# Antibody substitutions against ribosomal protein uL18

The binder covers a helix and neighbouring loop on bacterial large ribosomal subunit protein uL18, where hydrophobic side chains lie among charged ones. All structures here are modelled rather than measured, so read every binding effect as a prediction.

Target: MKQRTKQALRKRRQQRIRAKISGSEIRPRIAVFRSHQHLYVQFIDDTKGQTLVSASDKELENGTPIEKARQLGLIAAKKAQEKHIAQAVFDRSGYAYHGRVKAIAEGIREGGLQV

Starting antibody Fv: VH: QVQLVQSGAEVKKPGSSVKVSCKASGGSISTRGISWVRQAPGQGLEWMGWILSSFDVTNYAQKFQGRVIITADESSNTAYMELNSLKSEDTAVYYCAKAAKGKGDSDWLRSLFEFGIWGQGTMVTVSS VL: DIVLTQTPLSLPVSLGDQASISCRSSQSVVHSNGNTYLHWYLQKPGQSPKLLIYKVSNRASGVPDRFSGSGSGTDFTLKISRVEAEDLGVYFCSQVGRVLTLTFGAGTKLELK

H: and L: mark the binder's heavy and light chains, each numbered sequentially; unprefixed residues belong to the target. Each round modifies the working design, the best so far, which changes only when a variant beats it.

## Round 1: H:Thr58Glu, H:Leu109Arg, L:Val99Thr

Problem: Is this variant predicted to bind more tightly than the working design?

Solution: No, far less tightly, and its position is uncertain. H:Thr58 in CDR-H2 hydrogen-bonds to Glu82, which could repel a glutamate. H:Leu109 in CDR-H3 rests against Leu60, Gln71 and Ile75, a largely hydrophobic site that may reject charge. L:Val99 is peripheral.

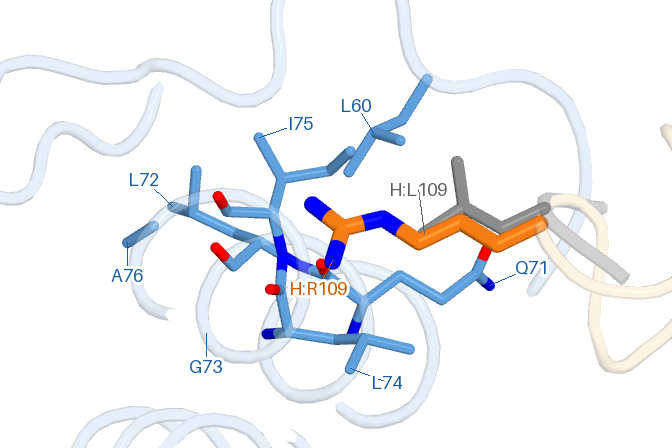
H:Leu109Arg overlaid on the earlier pose near Leu60, Gln71 and Ile75, with the old side chain gray, the new orange and target residues blue. Here and below, any dashes link polar atoms that lie close in one sampled model; the description keeps to bonds found in a majority of the models.

## Round 2: H:Arg32Lys, H:Arg110Tyr, L:His31Phe

Problem: What is the predicted verdict?

Solution: Detrimental. H:Tyr110 gains packing against Leu74, and L:Phe31 stays marginal. However, lysine fails to keep H:Arg32's salt bridge from CDR-H1 to Glu61, while H:Trp108 loses its Glu61 contact and Gln71 hydrogen bond. These losses may outweigh the gain.

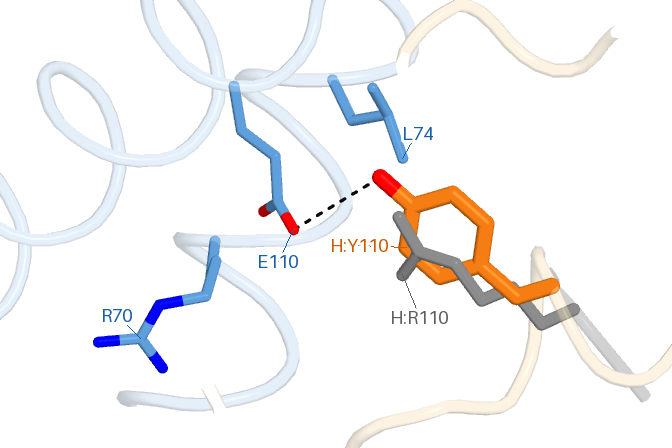
H:Arg110Tyr beside Arg70, Leu74 and Glu110.

## Round 3: H:Leu52Pro, H:Thr58Ser, L:Arg98Gly

Problem: Is modelled binding tighter, looser or the same?

Solution: Much looser, with no reliable placement. H:Leu52 only grazes Ile75, as L:Arg98 does Leu74 and Glu110, so contacts explain little. Serine retains a hydroxyl, but proline might distort CDR-H2.

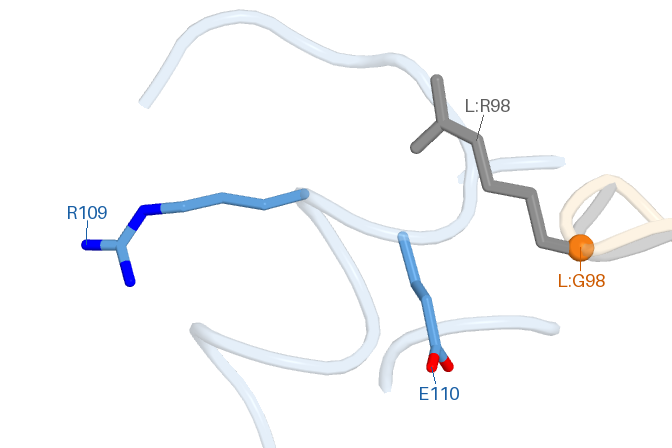
L:Arg98Gly overlaid on the earlier pose near Arg109 and Glu110.

## Round 4: H:Asn59Trp, L:Leu100Val

Problem: Is this pair likely to strengthen binding?

Solution: No, it is predicted to weaken it. H:Trp59 still meets Lys78, and L:Val100 in CDR-L3 still meets Leu74. The contacts leave the decline unexplained, though the shorter valine may fit less snugly.

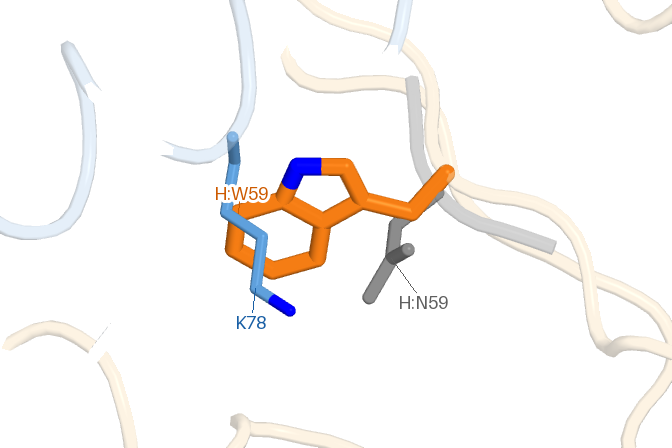
H:Asn59Trp beside Lys78.

## Round 5: H:Thr58Arg, H:Asp105Gln

Problem: Should this variant bind more tightly than the working design?

Solution: No, about as tightly in the model, so it is set aside. H:Arg58 keeps the backbone hydrogen bond to Glu82 and replaces threonine's other bond with a salt bridge and packing, perhaps an even trade. H:Gln105 merely brushes the target loop.

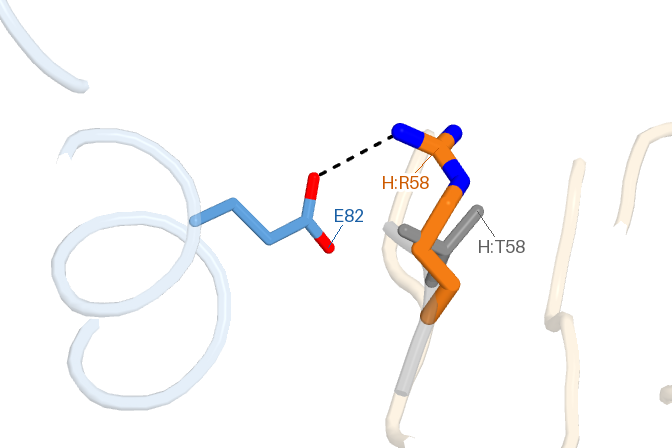
H:Thr58Arg beside Glu82.

## Round 6: H:Leu52Tyr, H:Thr58Asn

Problem: What verdict does the model give?

Solution: Strongly detrimental, with an uncertain binding arrangement. Tyrosine may crowd the space beside Ile75, or asparagine may fail to reproduce threonine's bonding to Glu82.

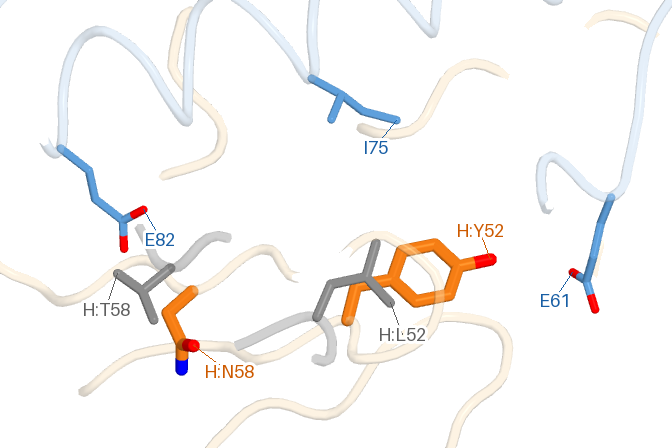
H:Leu52Tyr and H:Thr58Asn with Glu61, Ile75 and Glu82.

## Round 7: H:Thr58Tyr, H:Trp108His

Problem: Is predicted binding tighter, looser or unchanged?

Solution: Far looser, and no dependable pose emerges. H:Trp108 in CDR-H3 lies against Leu60 and Glu61, which the smaller, more polar histidine may cover poorly. Disturbed bonding to Glu82 could also contribute.

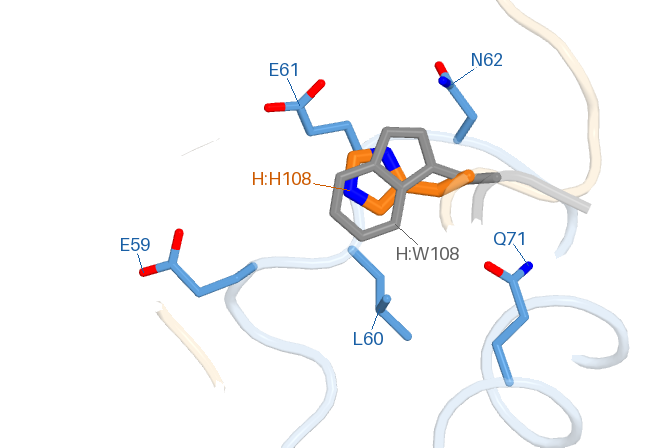
H:Trp108His near Leu60, Glu61 and Gln71.

## Round 8: H:Arg32Asn, H:Thr58His, H:Trp108Leu

Problem: Are these substitutions likely to strengthen binding?

Solution: No, predicted binding weakens greatly. Neutral H:Asn32 loses the Glu61 salt bridge, and H:His58 keeps only the backbone bond to Glu82. H:Leu108 meets Asn62 instead of Leu60, Glu61 and Gln71. Several anchors loosen together, so none takes sole blame.

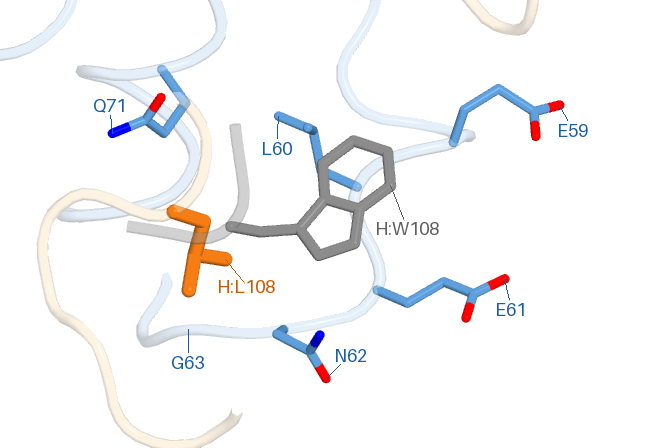
H:Trp108Leu near Leu60, Glu61, Asn62 and Gln71.

## Round 9: H:Leu52Asp, H:Phe55Tyr

Problem: Does the model have this variant binding more tightly?

Solution: No, much less tightly, without a trustworthy pose. Aspartate would bring charge beside hydrophobic Ile75. Tyrosine adds a hydroxyl to the CDR-H2 ring that lies against Glu59, Leu60 and Ile75. This round alone cannot separate their effects.

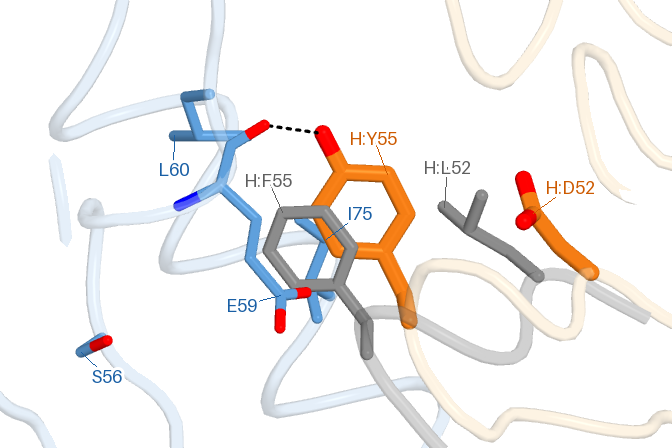
H:Leu52Asp and H:Phe55Tyr with Ser56, Glu59, Leu60 and Ile75.

## Round 10: H:Phe55Tyr, H:Gly104Gln, H:Trp108Phe

Problem: What is the computed verdict?

Solution: Beneficial, and all three enter the working design. H:Tyr55 preserves the ring's contacts and adds hydrogen bonds to the backbone of Ser56, Glu59 and Leu60, a plausible source of the gain. H:Phe108 retains tryptophan's contacts, H:Gln104 only skims Asn62, and H:Val57 now reaches Ile75. Tyrosine's fit here points to H:Leu52Asp as the likelier problem in round 9.

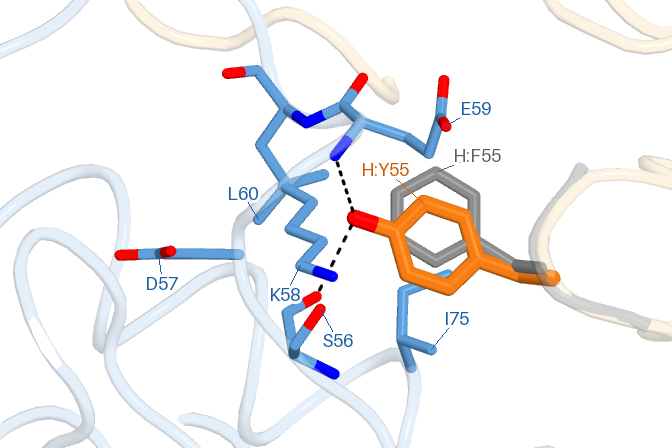
H:Phe55Tyr beside the Ser56 to Leu60 stretch and Ile75.

## Round 11: H:Asn59Tyr, H:Leu109Lys

Problem: Should binding be tighter, looser or the same?

Solution: Far looser by prediction, with placement unresolved. As in round 1, positive charge replaces the leucine facing Leu60 and Ile75, where burying it is probably costly. A bulky ring beside Lys78 also echoes round 4.

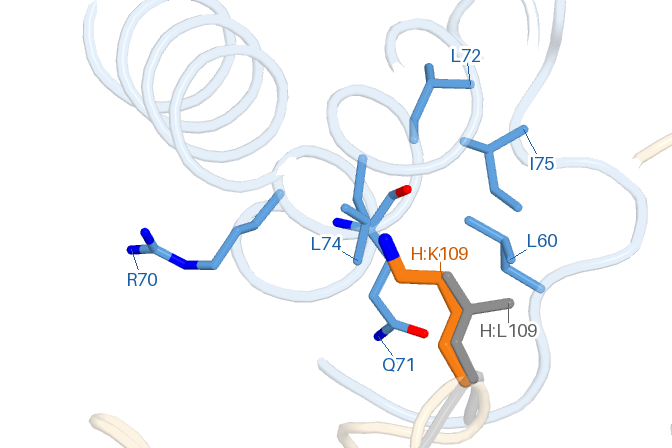
H:Leu109Lys overlaid on the earlier pose near Leu60, Gln71 and Ile75.

## Round 12: H:Tyr55Asp, H:Arg110Leu

Problem: Is stronger binding likely?

Solution: No, it is predicted to be much weaker, and the pose is doubtful. Aspartate removes the ring covering Leu60 and Ile75 and puts negative charge near Glu59. H:Arg110 has only fleeting target contacts, though losing it may matter too.

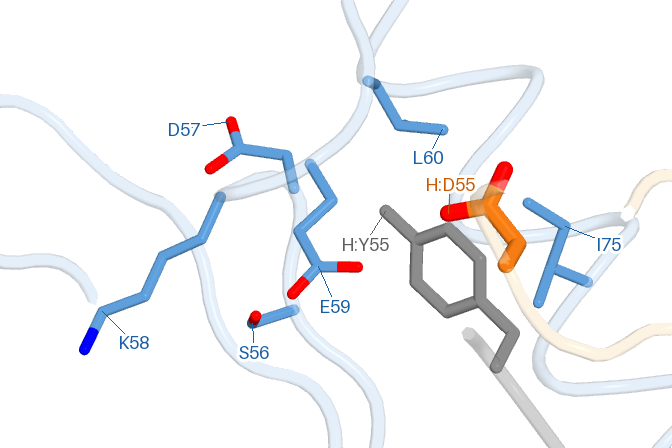
H:Tyr55Asp near Ser56, Glu59, Leu60 and Ile75.

## Round 13: H:Ala100Glu, L:Gly97Thr

Problem: Is this variant expected to bind more tightly than the working design?

Solution: Yes, predicted binding improves, and both substitutions are kept. Neither position touches the target consistently, before or after, so contacts offer no explanation. An effect on the shapes of CDR-H3 and CDR-L3 is possible.

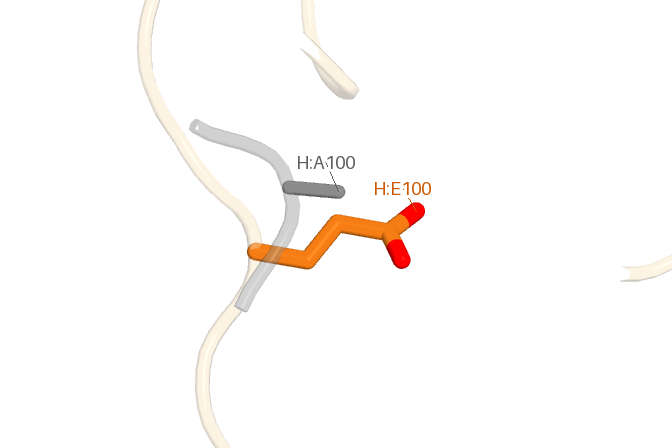
H:Ala100Glu, with no target residue close enough to draw.

## Round 14: L:His31Gly, L:Val99Gly

Problem: What verdict is predicted?

Solution: Beneficial, and both are carried forward. L:Gly31 in CDR-L1, like the histidine it replaces, has no lasting target contact. L:Gly99 retains the backbone hydrogen bond that valine makes to Lys78 in the working design. With contacts unchanged, reduced crowding or greater backbone freedom is only a guess.

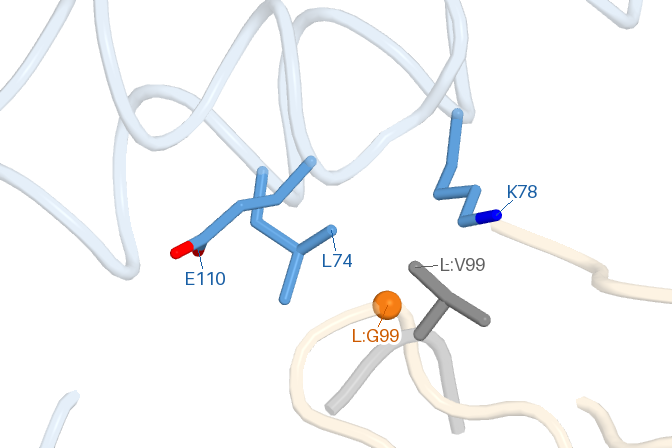
L:Val99Gly near Leu74, Lys78 and Glu110.

## The resulting design

The best design combines rounds 10, 13 and 14. Its predicted binding is far better than the start's, and its interface is modelled with confidence.

Final sequence: VH: QVQLVQSGAEVKKPGSSVKVSCKASGGSISTRGISWVRQAPGQGLEWMGWILSSYDVTNYAQKFQGRVIITADESSNTAYMELNSLKSEDTAVYYCAKAEKGKQDSDFLRSLFEFGIWGQGTMVTVSS VL: DIVLTQTPLSLPVSLGDQASISCRSSQSVVGSNGNTYLHWYLQKPGQSPKLLIYKVSNRASGVPDRFSGSGSGTDFTLKISRVEAEDLGVYFCSQVTRGLTLTFGAGTKLELK

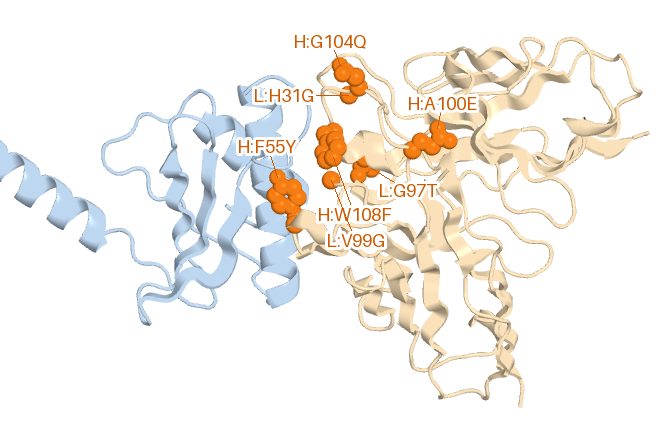
The final complex, with the target pale blue, the binder pale orange and side chains differing from the start as orange spheres.

## What this target wants

The predictions favor hydrophobic cover for Leu60, Leu74 and Ile75. That means tyrosine at H:55, whose hydroxyl can reach the target backbone, phenylalanine or tryptophan at H:108, and leucine at H:109 and L:100.

Around this core, they favor complementary polar partners. H:Arg32 pairs with Glu61, H:Asp107 with Arg70, and L:Arg98 with Glu110, despite nearby Arg70. Glu82 accepts threonine or arginine at H:58. H:Asn59 and the L:Gly99 backbone bond to Lys78, while CDR-H3 backbone bonds hold Gln71.

Because substitutions always come in groups, the warnings are inferences. The predictions argue against charge at H:109, aspartate at H:55, histidine or leucine at H:108, large rings at H:59, and replacing H:Arg32 or even the lightly contacting H:Leu52.